The binder covers a mostly helical surface of the regulatory protein RecX from a Flavobacteriales bacterium, where arginines and lysines lie among aromatic and other side chains. It is an 84-residue minibinder that meets this surface mainly through helices 1 and 4. Nothing here comes from an assay: all structures and effects on binding are a model's predictions.

Target sequence: MSQQDLDRNLERAKRYCARQERAHQEVRDKLYQWGLHRGDVEGLLSRLISDGFLNESRFAEHYAVSKLRQKGWGRMKIEHMLRAKKVSLPCIRLALDAIDQNEYWEVLDQQLRRSWERTHARTGVRREGLVKRYLMSRGFEDEAIEEALTRLKETGEP

Starting binder: MLSDELQELLEENAYMFQLSNRERIVEFLKEFEKISSDEELKELFAEYSSESGSMSIDMDLLAGYLRDDGYIDIKNGKIILLKR

Structure prediction before any mutation:
């Protein structure tokens, strides 16, 4: 590929990254889609990183906070999805640690109350089992769910 | 056949459903895209939930996911259609 073609694709890739935070693998796949070969792909990716257009830690933190707020996902689901995006374990750990603990508890309590309301036709242990299953499927930790369920029962919700 | 948004919802959550139920859940979502009223929504959930105990459990999970993504709401035991 000529230097002019590489410069054109670099500017295109900068615009692509500027529209939203991107995982490294997402950009890599897009560059392949544009017809670049591995050597040029890795070279452009490296330039995007060094120029600050691409940062996997920044992507992972934004993703974690966004999915907590917009989708109500717990840490385990956020981690699962970040691994599927090929984000490194260190970046995932930093992203999960960046989640505000009070905000995490608030989202969990809200999701619990919604699931409790949805299952109002069930009773006792069966209702609790359905609620726990749902919250675990959203990636919340078992101990956090148990604590939130205890708080709910203390309010006397039917 | 599913919209891109419902396909994404399915892909994000399919691993949580019983493997034997996944084809039926896809059929549910295809019918969900065609409904136009709260009554149809209620009947559709009831139909699929009654098929088995495991399907009832998976439909509860799916209801939660659809609520989280803004497709439905659930208030006082009533299911409300918001979008499809």
């Amino acid at each position: 590929m000529s230097q002019q073609d590489l410069d054109r694709n670099l500017e295109r890739a900068k615009r692509y990254c500027a529209r939203q935070e991107r995982a490294h693998q997402e950009v890599r796949d897009k560059l392949y889609q544009w017809g670049l070969h591995r050597g040029d792909v890795e070279g452009l990716l490296s330039r995007l990183i060094s120029d600050g257009f691409l940062n996997e830690s920044r992507f992972a933190e934004h993703y974690a906070v966004s999915k907590l707020r917009q989708k109500g996902w717990g840490r385990m689901k956020i981690e699962h999805m970040l691994r599927a995006k090929k984000v490194s374990l260190p970046c995932i750990r930093l992203a999960l640690d960046a989640i505000d603990q009070n905000e995490y508890w608030e989202v969990l309590d809200q999701q619990l109350r919604r699931s409790w309301e949805r299952t109002h036709a069930r009773t006792g242990v069966r209702r609790e089992g359905l609620v726990k299953r749902y919250l675990m499927s959203r990636g919340f930790e078992d101990e956090a769910i148990e604590e939130a369920l205890t708080r709910l029962k203390e309010t006397g919700e039917p | 056949m599913l919209s891109d948004e419902l396909q994404e919802l399915l892909e994000e959550n399919a691993y949580m459903f019983q493997l034997s139920n996944r084809e039926r859940i896809v059929e549910f979502l295809k019918e969900f895209e065609k409904i136009s009223s709260d009554e149809e929504l209620k009947e559709l959930f009831a139909e699929y939930s009654s098929e088995s105990g495991s399907m009832s459990i998976d439909m509860d999970l799916l209801a939660g996911y659809l609520r989280d993504d803004g497709y439905i709401d659930i208030k006082n035991g009533k299911i409300i259609l918001l979008k499809r």

Each step applies replacements to the reference, the best design so far, which at first is the starting binder. Replacements always refer to binder positions.

## Step 1: E12K/R67K

If E12K/R67K is made, the binder is predicted to bind far worse. In the reference, E12 on helix 1 forms a salt bridge with target K71, and R67 on helix 4 forms one with target E117. The variant cannot be placed reliably. A lysine facing target K71 plausibly brings repulsion, though the two replacements cannot be judged separately.

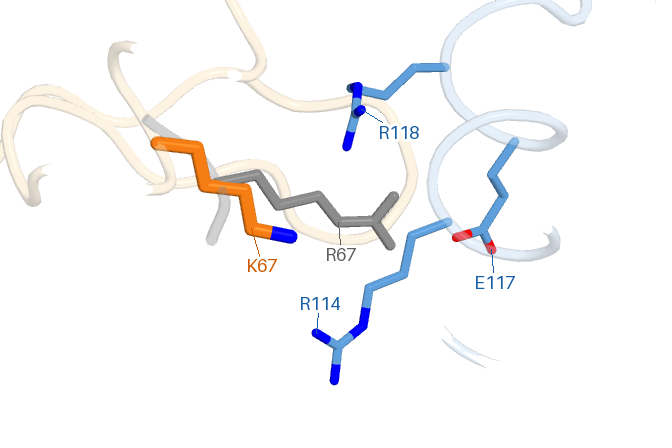
R67K beside target R114, E117 and R118, with the old side chain gray, the new one orange and target residues blue. These views use one predicted model apiece and draw its polar contacts as dashes; some don't hold up in repeat predictions, and the text doesn't count them.

## Step 2: D60L/I74L

The D60L/I74L variant is expected to bind less tightly than the reference. On helix 4, D60 gives up a salt bridge and a backbone hydrogen bond with target R118, and the leucine rests against target L130 instead. Binder position 74, on strand 1, keeps touching R118. The new nonpolar contact apparently does not repay the polar ones lost here and elsewhere.

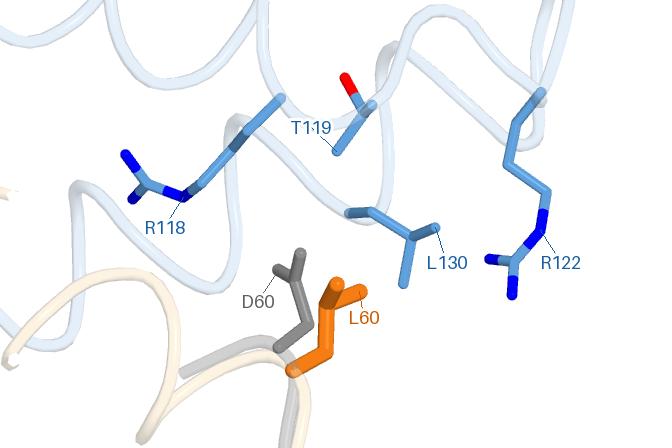
D60L with target R118, T119, R122 and L130.

## Step 3: N13L/D68E/D69G

If N13L/D68E/D69G is tested, it should come out far behind the reference, and the model finds no convincing arrangement for it. Leucine cannot make the side-chain hydrogen bonds of binder N13 to target K77 and R138. Glycine removes the charge that pairs binder D69 with target K71, while D68E lengthens an acid fitted to target Q111, Y134 and R138. Any of these could be responsible.

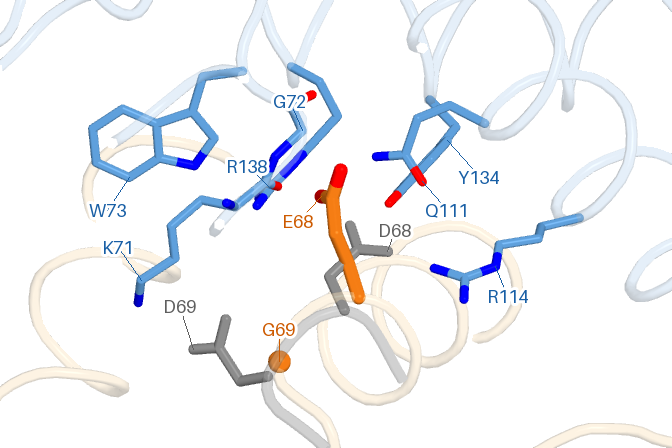
D68E and D69G laid onto the earlier pose, near target K71, Q111, Y134 and R138.

## Step 4: E12L/D69E

With E12L/D69E in place, the binder is predicted to underperform the reference by a wide margin. Both original acids pair with target K71, and the replacements remove one charge and extend the other. No reliable complex emerges, which suggests that the arrangement of acids around this lysine matters.

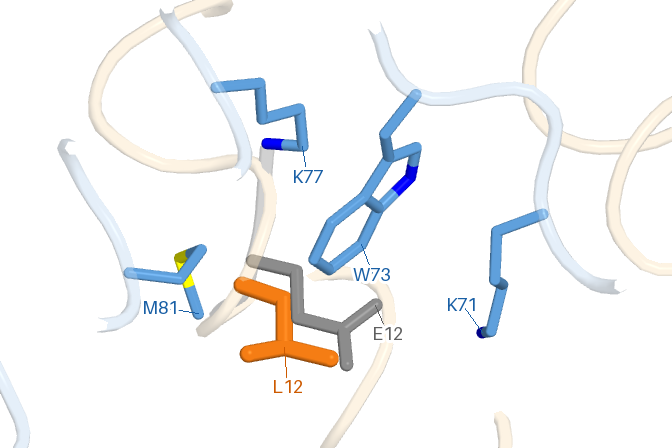
E12L laid onto the earlier pose, among target K71, W73, K77 and M81.

## Step 5: E43K/N76D

If E43K/N76D is made, modelled binding stays about the same, and the reference is kept. Binder position 43, on helix 3, has no lasting target contact before or after. Loop residue N76 only grazes target E117 and H120, and aspartate grazes just H120. Such marginal positions probably contribute little.

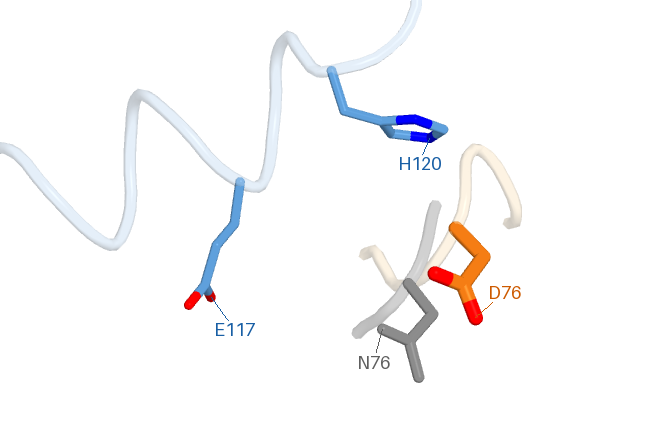
N76D near target E117 and H120.

## Step 6: Y65I/R67K

The Y65I/R67K variant is expected to bind far less tightly, with no dependable placement on the target. Binder Y65 lies against target Y134 and R138 and hydrogen-bonds to S137. Isoleucine has neither the ring nor the hydroxyl for that role, although R67K may share the blame.

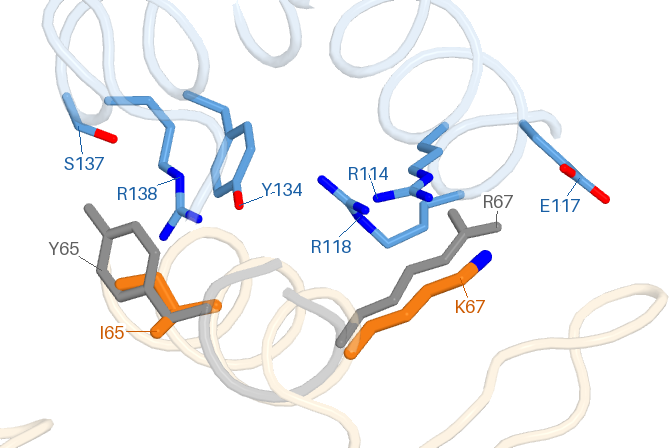
Y65I and R67K with target R114, E117, Y134, S137 and R138.

## Step 7: I57E/R67E

If I57E/R67E is tested, it should come out ahead of the reference. On helix 4, I57 simply leans on target R133, whereas glutamate adds a salt bridge and a backbone hydrogen bond to it. Binder R67 pairs with target E117 but sits close to the like charge of R114; glutamate removes that conflict and pairs with target R118, which binder D60 releases. Better charge matching is the likely benefit, and both replacements are carried forward.

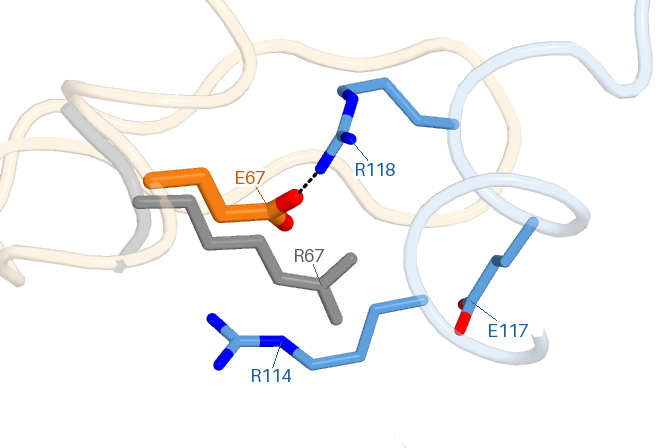
R67E with target R114, E117 and R118.

## Step 8: N13S/Y15I/M16L

With N13S/Y15I/M16L in place, the binder is predicted to fall far short of the reference. Along helix 1, N13 and Y15 hydrogen-bond to target K77, Y15 also meets target H80, and M16 touches target S137. The shorter side chains may not reach these partners, but the variant's position is too uncertain to tell.

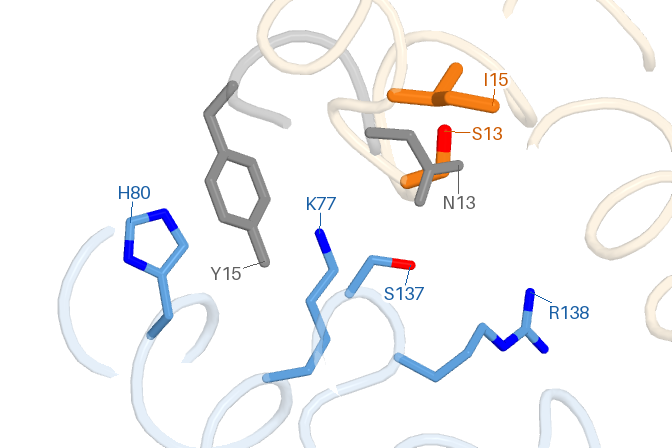
N13S and Y15I with target K77, H80, S137 and R138.

## Step 9: Y15Q/G64W

If Y15Q/G64W is made, the binder is expected to bind worse. Glutamine loses the tyrosine's contacts with target K77 and H80. Binder G64 makes a backbone hydrogen bond to target Y134, while tryptophan instead presses against R118, T119, L130 and Y134. Contacts made by binder E12 and I74 also slip, so the added bulk may disturb the fit.

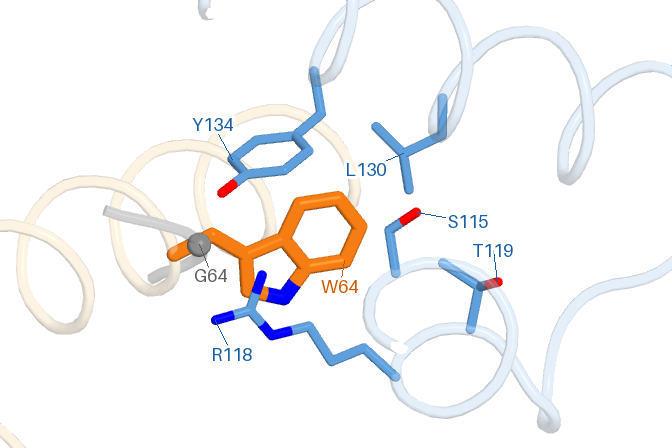
G64W among target S115, R118, T119, L130 and Y134.

## Step 10: E12S/D68E

The E12S/D68E variant is predicted to bind much less tightly. Serine preserves the contacts with target W73, K77 and M81 but loses the K71 salt bridge. The longer acid at binder position 68 keeps a bridge to target R114 and reaches Q111, yet abandons Y134 and R138. Both charge and side-chain length may therefore count.

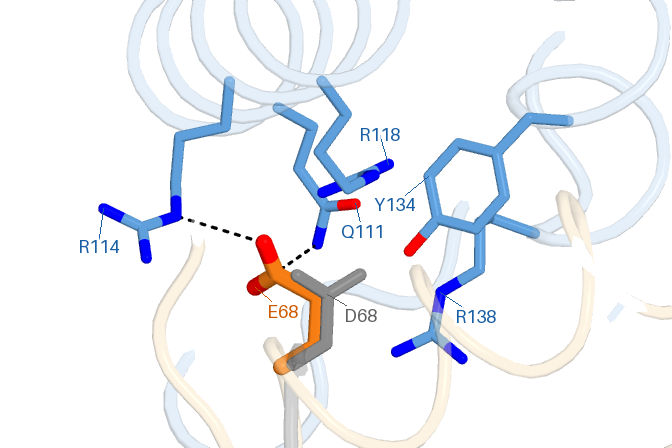
D68E with target Q111, R114, Y134 and R138.

## Step 11: Y15E/Q18K/E47K

If Y15E/Q18K/E47K is tested, it should finish ahead of the reference. Glutamate only brushes target H80 and drops the tyrosine's hydrogen bond to K77. Binder positions 18, in a loop, and 47, on helix 3, make no steady contact in either form.

Elsewhere, binder N13 and S56 gain hydrogen bonds to target R138 and R122 respectively, and binder E67 gains a salt bridge to target R114, while a few other contacts lapse. Local contacts do not explain the improvement, which may reflect a small resettling of the interface. All three replacements join the reference.

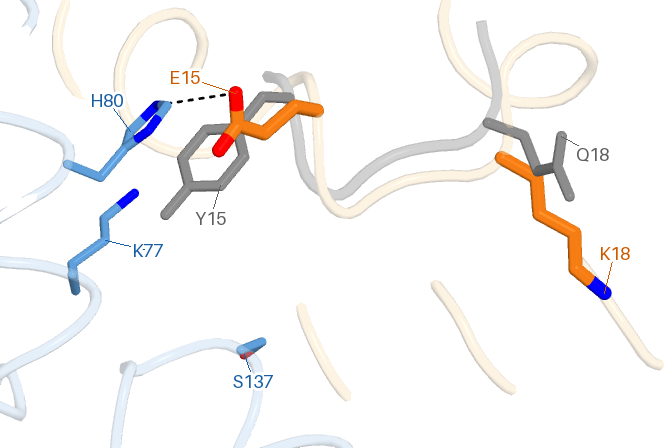
Y15E and Q18K with target K77, H80 and S137.

## Step 12: L61I/I74N

With L61I/I74N in place, the binder is expected to underperform the reference. Isoleucine retains the leucine's packing against target R133 and Y134 and adds L130, and asparagine still meets target R118. The contacts offer no clear cause, though isoleucine generally suits a helix less well and asparagine offers less nonpolar surface.

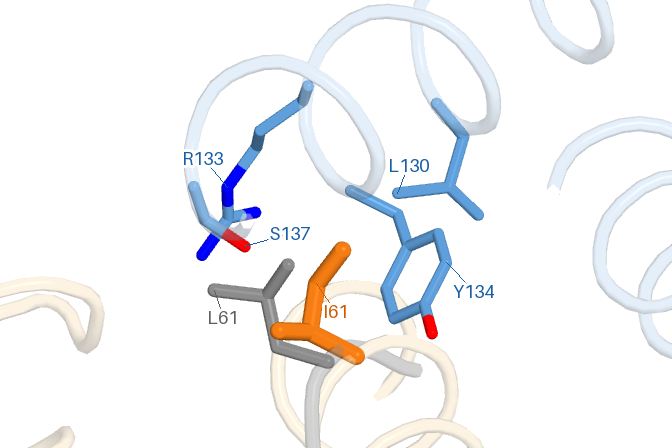
L61I with target L130, R133, Y134 and S137.

## Step 13: E57R/D60E/K75H

If E57R/D60E/K75H is made, computed binding becomes far worse. Binder position 60 keeps its salt bridge, now with target R122, and position 75 still only skims target E117. Arginine at binder position 57, however, puts a positive charge beside target R133. The binder shifts, and its D58 loses a bridge to R133, so repulsion is a reasonable suspect.

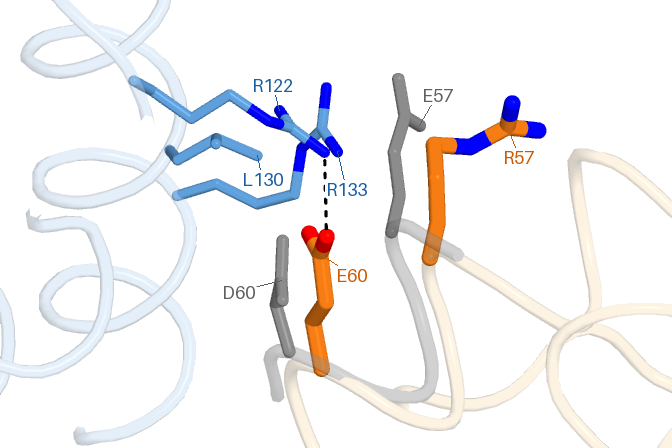
D60E and E57R with target R122, L130 and R133.

## Step 14: Y65L/D68K

The Y65L/D68K variant is predicted to bind far less tightly. Leucine still lies against target Y134 and R138 but lacks the hydrogen bond to S137. Lysine trades the aspartate's bonds to target Q111, Y134 and R138 for glancing contacts. Gains elsewhere seem unable to make up for this polar network.

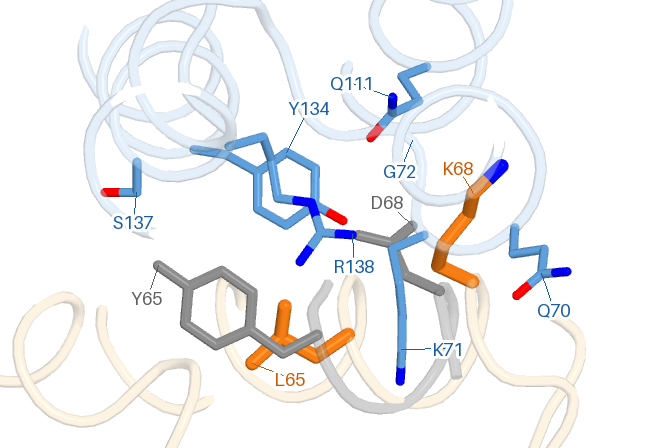
D68K and Y65L with target K71, Q111, Y134, S137 and R138.

## Step 15: E15Y/L61I/E67L

If E15Y/L61I/E67L is tested, it should trail far behind the reference. Leucine cannot reproduce the salt bridges of binder E67 to target R114 and R118, a likely cost. The other replacements alter side chains near target H80 and Y134, and without a trustworthy complex their shares remain unclear.

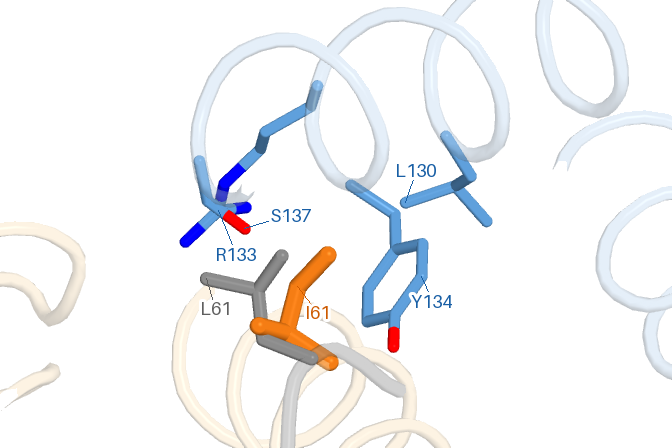
L61I beside target L130, R133, Y134 and S137.

## Step 16: N13D/E15T/D58Y

With N13D/E15T/D58Y in place, the binder is predicted to do far worse than the reference, with no settled position on the target. Tyrosine removes the acid paired with target R133, aspartate alters a hydrogen-bond partner of target R138, and threonine replaces a side chain that hardly meets target H80. The lost salt bridge is one plausible cause.

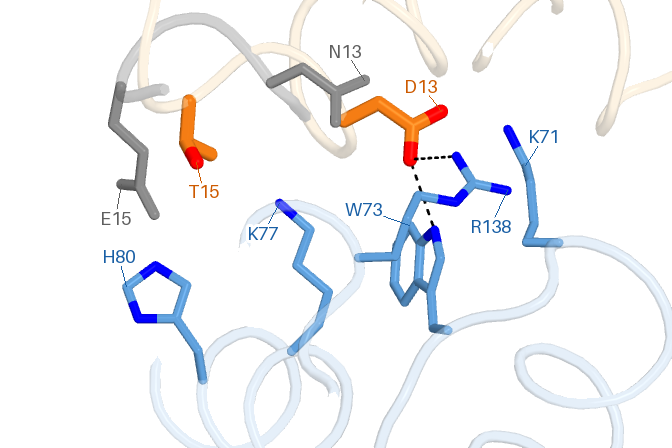
N13D and E15T with target K77, H80 and R138.

## Step 17: E15Y/E57I

If E15Y/E57I is made, the binder is expected to bind worse. Both positions revert to their starting residues, with tyrosine against target H80 and isoleucine against target R133. That arginine loses its backbone hydrogen bond with binder E57 and its salt bridge with binder D58. Although other bonds form elsewhere, the result fits a preference for acids near R133.

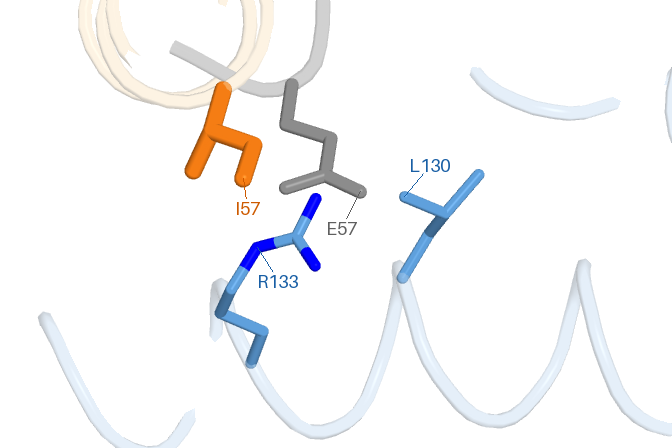
E57I with target L130 and R133.

## The best design and what the target wants

The best design carries Y15E/Q18K/E47K/I57E/R67E, from steps 7 and 11. It is predicted to bind far better than the start, and its interface is modelled with confidence.

Final binder: MLSDELQELLEENAEMFKLSNRERIVEFLKEFEKISSDEELKELFAKYSSESGSMSEDMDLLAGYLEDDGYIDIKNGKIILLKR

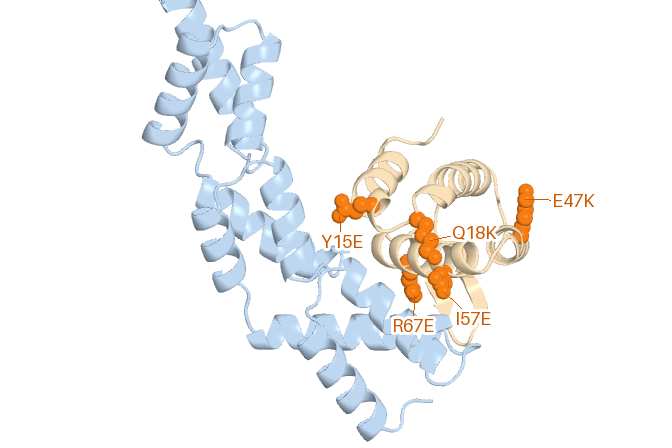
The whole final complex, with the target pale blue, the binder pale orange and side chains that differ from the start as orange spheres.

The predictions favor an acidic helix 4 facing the target's arginines: binder E57 and D58 near R133, D60 at R122, E67 at R114 and R118, and a short aspartate at position 68 linking target Q111, Y134 and R138. Among these charges they favor binder L61 and Y65 against target Y134, with the binder tyrosine also bonding to target S137, and nonpolar I74 against target R118. They also favor keeping binder E12 and D69 paired with target K71, and binder N13 as a hydrogen-bond partner for target R138.

The predictions argue against positive charges at binder positions 12, 57, 67 and 68, against removing or lengthening well-paired acids, and possibly against bulk at position 64. Because every step combines replacements, each single-position preference remains an inference.